A tyrosine on one of the target's helices is a meeting point of this binding site, touching hydrophobic side chains of the binder while also hydrogen bonding to its backbone. The target is a bacterial SnoaL-like domain-containing protein, and the binder is a 65-residue minibinder. All the complexes described here are computer models, and the outcomes drawn from them are predicted rather than measured.

Target sequence: MSIDTAEITAYLDRYARSLSDFDAEAAAGLWSIPGMIVDETFSGVLDSREAMAQGLEQSYPVYRKLGLASVGYDLLGEDHLTEGLVMVRVRWDFFDADGARLTDSIAHYLLRREDEGLRATVCVQTDDVEKLQALAAEKGVDLFAQEE

Starting binder sequence: SKYDVYVVFSPDGLQLYIFHDDNIYKIFFNFSTLKVEIYLNGEFIAEVDDFEEAVEKVIEIIKSQ

Here is the predicted structure of the unmutated complex.
């Protein structure tokens, strides 16, 4: 049976919740081992959930200092490769404590049905440089003012 | 002059992008070395011990311009 949209949204809900709660172990638990994070010039191999959680414990305080309070998403598309493999396109939305949107990012996830549920095996960051530069020019967030 | 920098959060929480002028800085936690790497426009420029140090280094580079 193909992975249905309800399974996908349940997975993305758990991921958004882990980011919103800054729960490194929950976020790392959403990944297969090995996993991979990829863009046009970069490949990062995830070979330990413990290592991923360790990295998240370092990055989450930085995200908090930048104003991140919660995370939402839009599921933009599904491309079913096999019954147990789906490539999903997601826009993540990042909100501050007042609910204002700080920024967003677009990623593709290769989700695999495993015994314990869906897990990400590959994440491809697909925000192109032109889109990100245009967004930066339009939004103009001042990161240095928050650090003072 | 503070508005030239823009940050994009990574959904995996293991990357941070910092945009300044036409430059794109990427900060990435390397799962094998347990160190943090800094890329400028796709080229590796530094390796540091943690994520906060990486952010501070990018800010220092930007301020020196």
């Amino acid at each position: 049976m193909s992975i249905d949209t309800a399974e996908i949204t349940a997975y993305l809900d758990r991921y958004a919740r882990s980011l919103s709660d800054f729960d490194a172990e929950a976020a790392a638990g959403l990944w297969s081992i090995p996993g991979m994070i990829v863009d046009e010039t970069f490949s990062g191999v995830l070979d330990s959930r413990e290592a991923m959680a360790q990295g998240l414990e370092q990055s989450y305080p930085v995200y908090r200092k930048l104003g991140l309070a919660s995370v939402g998403y839009d599921l933009l598309g599904e491309d079913h490769l096999t019954e147990g493999l789906v490539m999903v396109r997601v826009r993540w939305d990042f909100f501050d404590a007042d609910g204002a949107r700080l920024t967003d990012s677009i990623a593709h996830y290769l989700l695999r049905r495993e015994d314990e549920g869906l897990r990400a095996t590959v994440c491809v960051q697909t925000d192109d440089v032109e889109k990100l530069q245009a967004l930066a020019a339009e939004k103009g967030v001042d990161l240095f003012a928050q650090e003072e | 002059s503070k508005y030239d920098v823009y940050v994009v959060f990574s959904p995996d929480g293991l990357q941070l992008y910092i945009f300044h002028d036409d430059n794109i800085y990427k900060i990435f936690f390397n799962f094998s070395t347990l160190k943090v790497e800094i890329y400028l426009n796709g080229e590796f420029i530094a390796e540091v011990d943690d994520f906060e140090e990486a952010v501070e280094k990018v800010i220092e580079i930007i301020k020196s311009q």

Each mutant carries one change to the binder and is compared with the parent sequence, meaning the best design up to that point. A change is carried forward only if it improves on that parent.

What happens when Lys2Arg exchanges one positive side chain for another? Lys2 lies in a loop at the binder's N-terminus and has no lasting contact with the target. The change is predicted to be tolerated, with no gain. Arginine finds no steady partner either, which probably explains the result. Elsewhere, binder Phe9 loses touch with target Thr103, and binder Phe28 with target Gly44.

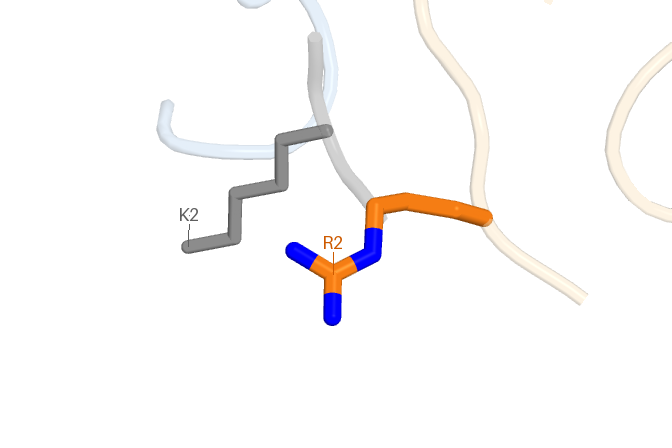
Lys2Arg, with the old binder laid onto the new pose, the old side chain gray and the new one orange; target residues, blue in close-ups, are too distant to appear. Dashes in these pictures mark polar contacts in a single prediction; the text follows the consensus of the predictions, so the two can differ.

How does Phe31His, which makes a loop ring more polar, affect the design? Phe31 rests against target Ile37, Val45, Leu46 and Met52. The predicted effect is neutral. Histidine touches target Leu46, Ala51 and Met52 and forms a hydrogen bond to the backbone of Asp47. That bond may compensate for the hydrophobic contact given up.

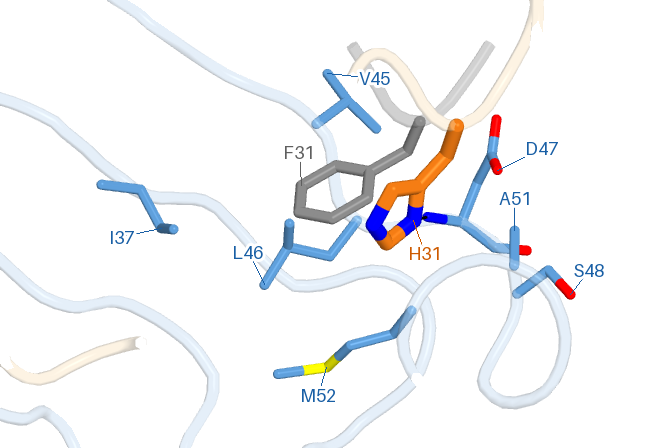
Phe31His beside target Ile37, Val45, Leu46, Asp47, Ala51 and Met52.

What does an aromatic ring do in the binder's helix, as in Ile59Tyr? Ile59 leans on target Phe144. This mutant is predicted to fare about as well as the parent sequence. Tyrosine meets the same phenylalanine and gains no other partner, so its ring and hydroxyl seem to add little.

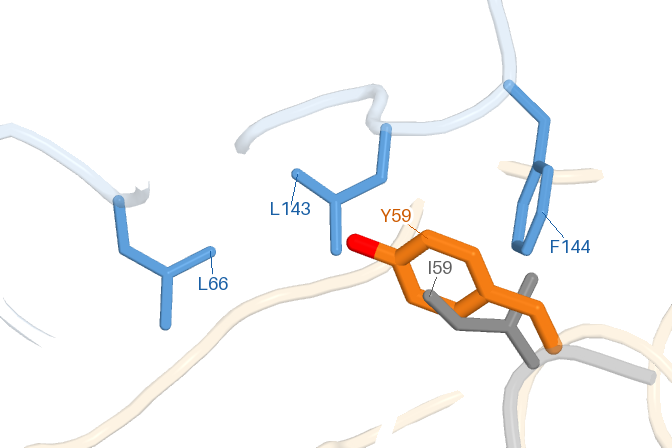
Ile59Tyr with target Leu66, Leu143 and Phe144.

What follows when Phe51Ser removes a ring from that helix? Phe51 lies against target Gln58 and Ser59, and its backbone hydrogen bonds to Gln58. Serine is predicted to be tolerated. The side-chain contacts disappear but the backbone bond survives, suggesting that the bond matters more than the ring. Shifts elsewhere may also balance out: binder Asp12 gains hydrogen bonds to target Tyr15 and Tyr109, while binder Leu14, Phe28 and Phe31 lose some packing.

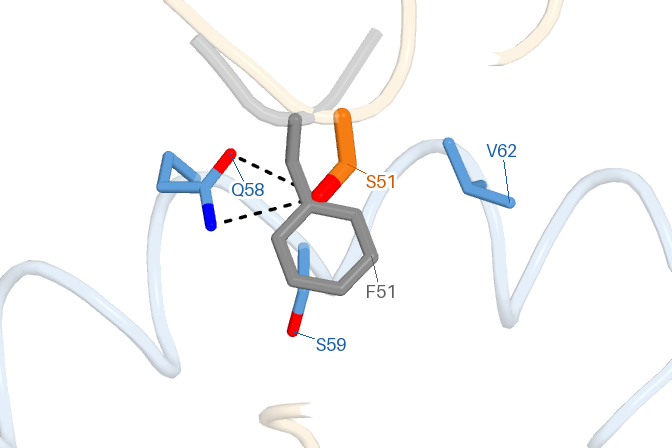
Phe51Ser next to target Gln58, Ser59 and Val62.

How does the loop after the binder's first strand respond to Pro11Tyr? Pro11 sits against target Trp92. The prediction is essentially unchanged. Tyrosine still meets Trp92 and extends to target Ala107, Cys123 and Gln125. The cost of accommodating its bulk may cancel the value of those contacts.

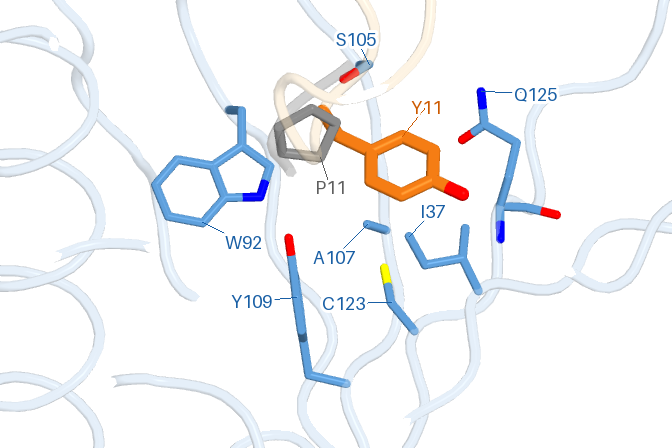
Pro11Tyr among target Trp92, Ala107, Tyr109, Cys123 and Gln125.

Does removing a charge with Lys2Leu make a difference? The lysine in this terminal loop has no regular partner on the target. Its replacement is predicted to be neutral. Leucine also stays unengaged, and binder Phe28 again parts from target Gly44. Together with the arginine mutant, this suggests that position 2 contributes little to the interface.

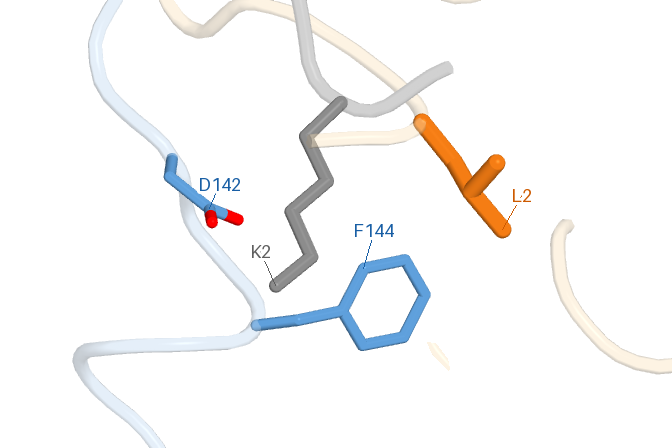
Lys2Leu with target Asp142 and Phe144.

What comes of moving a side-chain branch with Ile59Leu? In the parent sequence, this helix residue touches target Phe144. Leucine is predicted to be tolerated, without an advantage. It reaches target Leu143 as well as Phe144. Since isoleucine, tyrosine and leucine fare alike, this patch appears undemanding about shape.

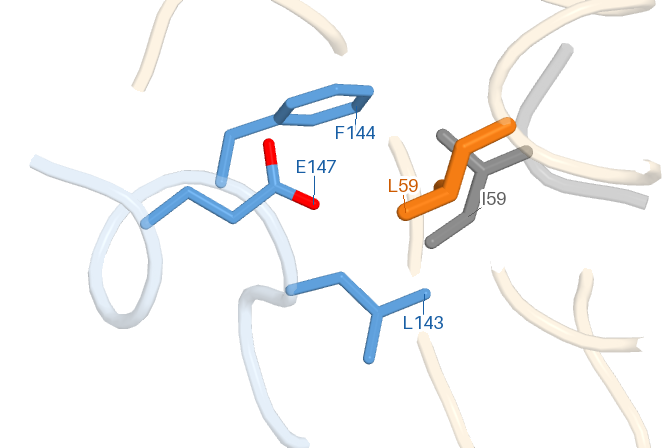
Ile59Leu near target Leu143, Phe144 and Glu147.

What if Ser10Val puts a hydrophobic residue in the loop after the first strand? Ser10 hydrogen bonds through its backbone to target Tyr63, the tyrosine at the site's meeting point. The predicted effect is negligible. Valine only grazes target Tyr63, Phe94 and Gln125, and the backbone bond is no longer seen. The contacts do not explain why that loss costs so little.

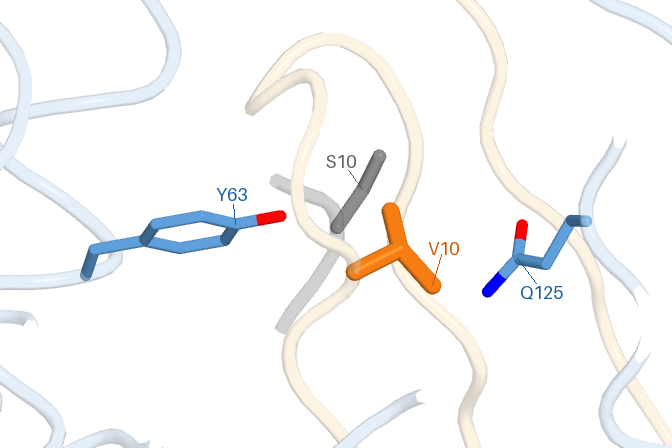
Ser10Val alongside target Tyr63 and Gln125.

How does the helix take the shortening in Lys63Ala? Binder Lys63, near the C-terminus, lies against target Phe144. The change is predicted to be tolerated, and the starting design remains the parent sequence. Alanine still reaches Phe144, so neither the length nor the charge of lysine seems necessary.

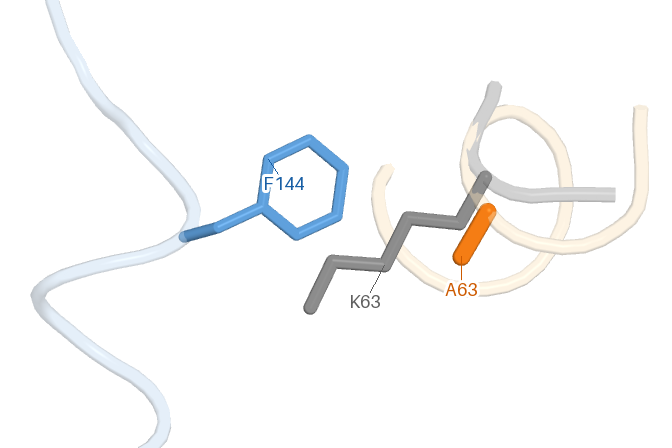
Lys63Ala with target Phe144.

What happens when Pro11Ala trades the proline ring for a methyl group? This loop proline has target Trp92 as its partner. The predicted effect is strongly positive, and the mutant becomes the parent sequence. Alanine keeps the Trp92 contact and adds target Tyr15. A small residue free of proline's backbone restraint may let the loop settle between these aromatic side chains, in a way that the bulky tyrosine does not.

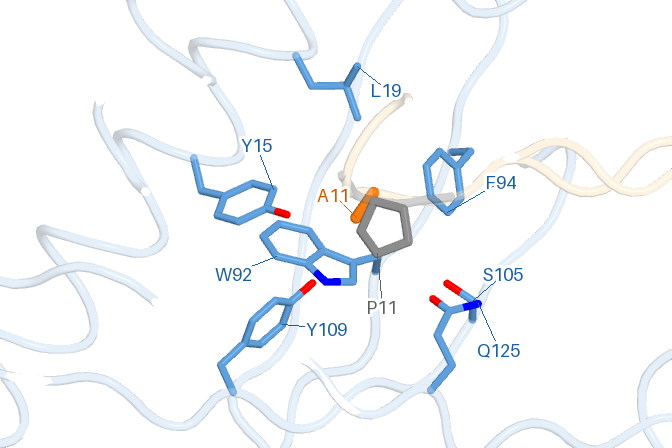
Pro11Ala amid target Tyr15, Leu19, Trp92, Phe94 and Tyr109.

With Ala11 in place, what does lengthening a strand residue by Val7Leu do? Val7, on the binder's first strand, touches target Leu143. The change is predicted to be damaging and is dropped. Leucine meets target Leu66 and Phe144 instead, and binder Ala11 loses its contact with target Tyr15. The longer side chain may nudge the strand and unseat the loop that follows it.

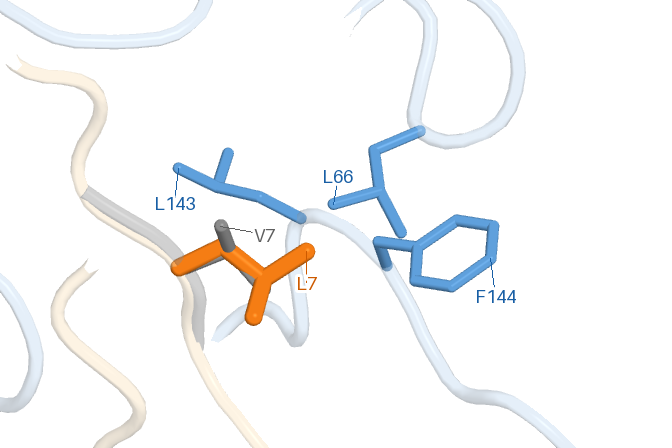
Val7Leu with target Leu66, Leu143 and Phe144.

How much does the added hydroxyl of Phe51Tyr matter? In this parent sequence, the helix residue Phe51 contacts target Gln58, Ser59 and Val62, with its backbone bonded to Gln58. The predicted effect is strongly negative, so phenylalanine stays. Tyrosine retains the packing against Gln58 and Ser59 but loses Val62 and the backbone bond, while binder Ile24 separates from target Gln133. The hydroxyl may force the helix to shift. Serine, tolerated in the earlier parent, preserves the bond, which fits this reading.

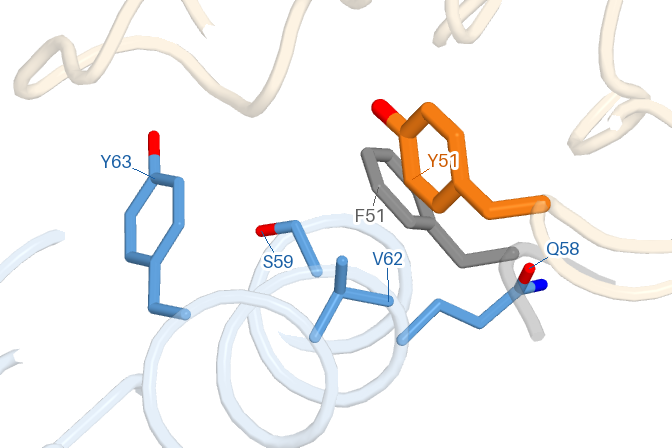
Phe51Tyr beside target Gln58, Ser59, Val62 and Tyr63.

What results when Ala11Phe brings a phenyl ring into the loop? Ala11 nestles against target Tyr15 and Trp92. Phenylalanine is predicted to be damaging and is not kept. It touches target Trp92, Ala107, Tyr109, Cys123 and Gln125, but no longer Tyr15. As with tyrosine here, a broader spread of contacts seems to be worth less than the close fit of alanine.

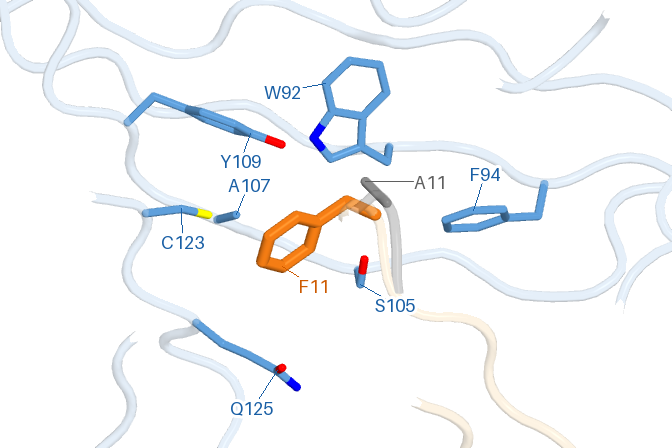
Ala11Phe among target Trp92, Ala107, Tyr109, Cys123 and Gln125.

How does a negative charge fare when introduced by Phe31Glu? The loop residue Phe31 now lies against target Val45, Leu46, Ala51 and Met52. The change is predicted to be advantageous, and it joins Ala11 in the parent sequence. Glutamate keeps contact with Leu46, Ala51 and Met52 and hydrogen bonds to the target backbone at Asp47 and Ser48. A carboxylate is a good acceptor for backbone NH groups, which may outweigh repulsion from the nearby Asp47 side chain. Histidine, neutral in the starting design, bonds to Asp47 but not Ser48.

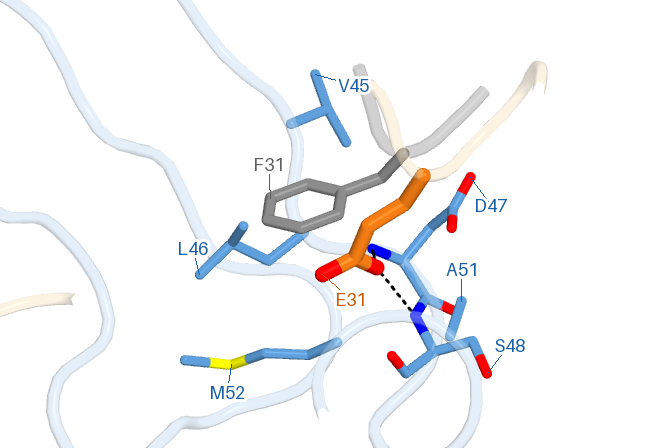
Phe31Glu with target Val45, Leu46, Asp47, Ser48, Ala51 and Met52.

What does Asp12Glu do by extending an acidic side chain? Asp12, next to Ala11 in the binder's loop, touches target Ile37, hydrogen bonds to Gln125 and bonds through its backbone to Tyr15. This mutant is predicted to be severely damaging and is set aside. Glutamate contacts target Ile37, Tyr109 and Cys123 and hydrogen bonds to Tyr109 and Gln125, while binder Glu31 gains a bond to the backbone of target Met52. However, Tyr15 loses both its bond to position 12 and its packing with Ala11, suggesting that the extra length displaces the loop.

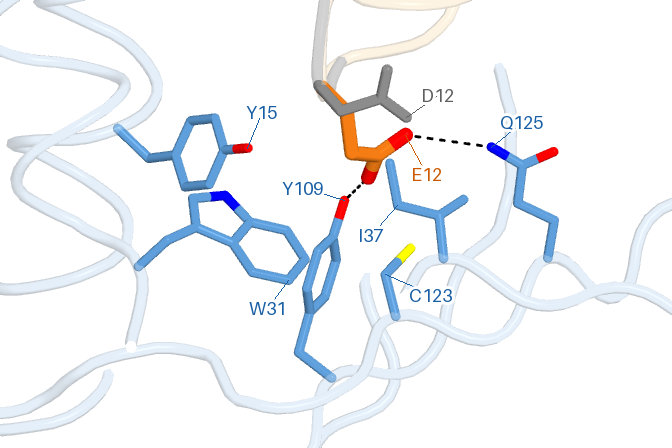
Asp12Glu surrounded by target Tyr15, Trp31, Ile37, Tyr109, Cys123 and Gln125.

What is the effect of Phe9Ile, which swaps a ring for a branched chain? From the first strand, Phe9 reaches a hydrophobic cluster of target Tyr63, Leu66, Leu68, Phe94 and Leu102. The predicted effect is negative, and the parent sequence stands. Isoleucine holds on to Tyr63, Leu68 and Phe94 but misses Leu66 and Leu102, and binder Ala11 slips away from target Tyr15. The smaller side chain probably fills this space less well.

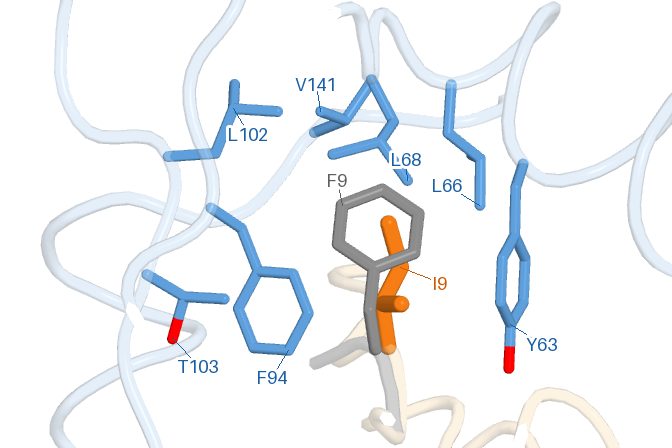
Phe9Ile with target Tyr63, Leu66, Leu68, Phe94 and Leu102.

How does the first strand respond to Val7Ile? Valine's partner here is target Leu143. Isoleucine is predicted to be tolerated, though it offers no gain and is not adopted. It just brushes target Leu66, Thr103 and Leu143. Unlike leucine, it shares valine's branching at the beta carbon, which suits strands and may leave the adjoining loop undisturbed.

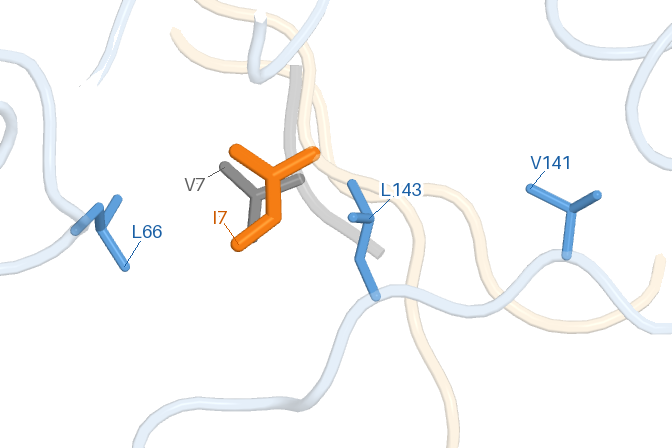
Val7Ile near target Leu66, Val141 and Leu143.

What does a hydroxyl do on the second strand, as in Phe19Tyr? Phe19 lies along a target helix at Leu132, Gln133 and Ala136. The predicted effect is neutral, leaving the parent sequence as it is. Tyrosine keeps only Leu132, while binder Leu14 picks up target Leu46 and binder Glu31 bonds to the backbone of target Met52. These gains may offset the local loss.

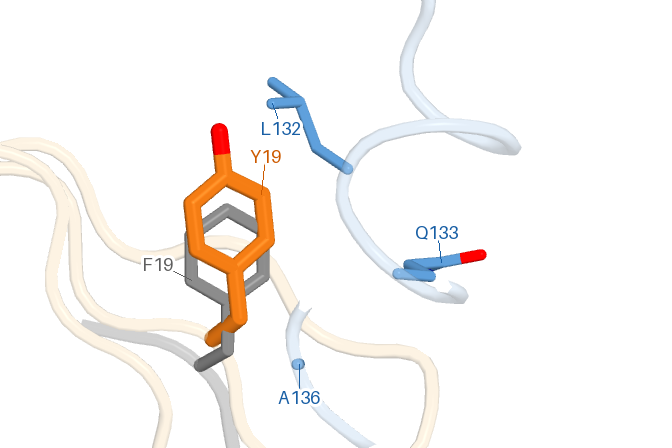
Phe19Tyr beside target Leu132, Gln133 and Ala136.

Which design comes out best overall? It carries Pro11Ala and Phe31Glu, is predicted to be far better than the starting binder, and has a confidently modeled interface.

Final binder sequence: SKYDVYVVFSADGLQLYIFHDDNIYKIFFNESTLKVEIYLNGEFIAEVDDFEEAVEKVIEIIKSQ

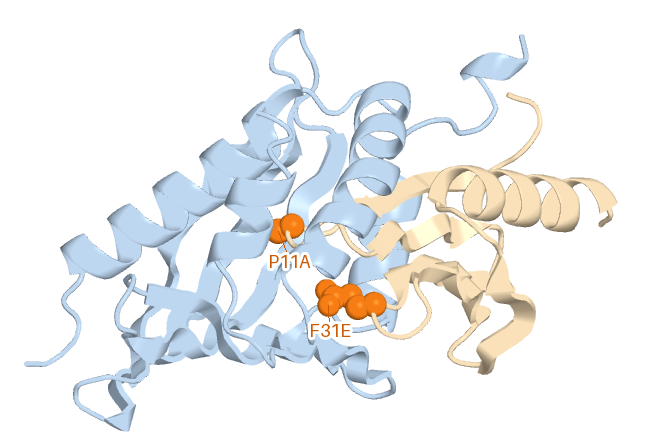
The whole final complex, with the target pale blue, the binder pale orange and the changed side chains, Ala11 and Glu31, as orange spheres.

What, then, does this target want from a binder? The predictions favor a compact loop seated against target Tyr15 and Trp92, with a small alanine at binder position 11 and a short aspartate at 12. Most of the damaging changes break the packing between Ala11 and target Tyr15, some from several residues away. On the binder's first strand, the models prefer a beta-branched residue at 7 and phenylalanine at 9, filling the hydrophobic cluster beside target Tyr63. At binder position 31 they favor glutamate, bonded to the target backbone at Asp47 and Ser48, and at 51 a residue that preserves the backbone bond to target Gln58.

The modeled interface also includes hydrophobic contacts from binder Leu14, Leu16 and Phe28, and salt bridges from binder Lys26 to target Asp39 and from binder Glu52 to target Lys65, though no mutant tests them. Binder positions 2, 10, 19, 59 and 63 accept the replacements tried without benefit. The predictions argue against leucine at 7, isoleucine at 9, proline or an aromatic ring at 11, and especially glutamate at 12 or tyrosine at 51, where a seemingly conservative addition comes with the loss of a backbone hydrogen bond.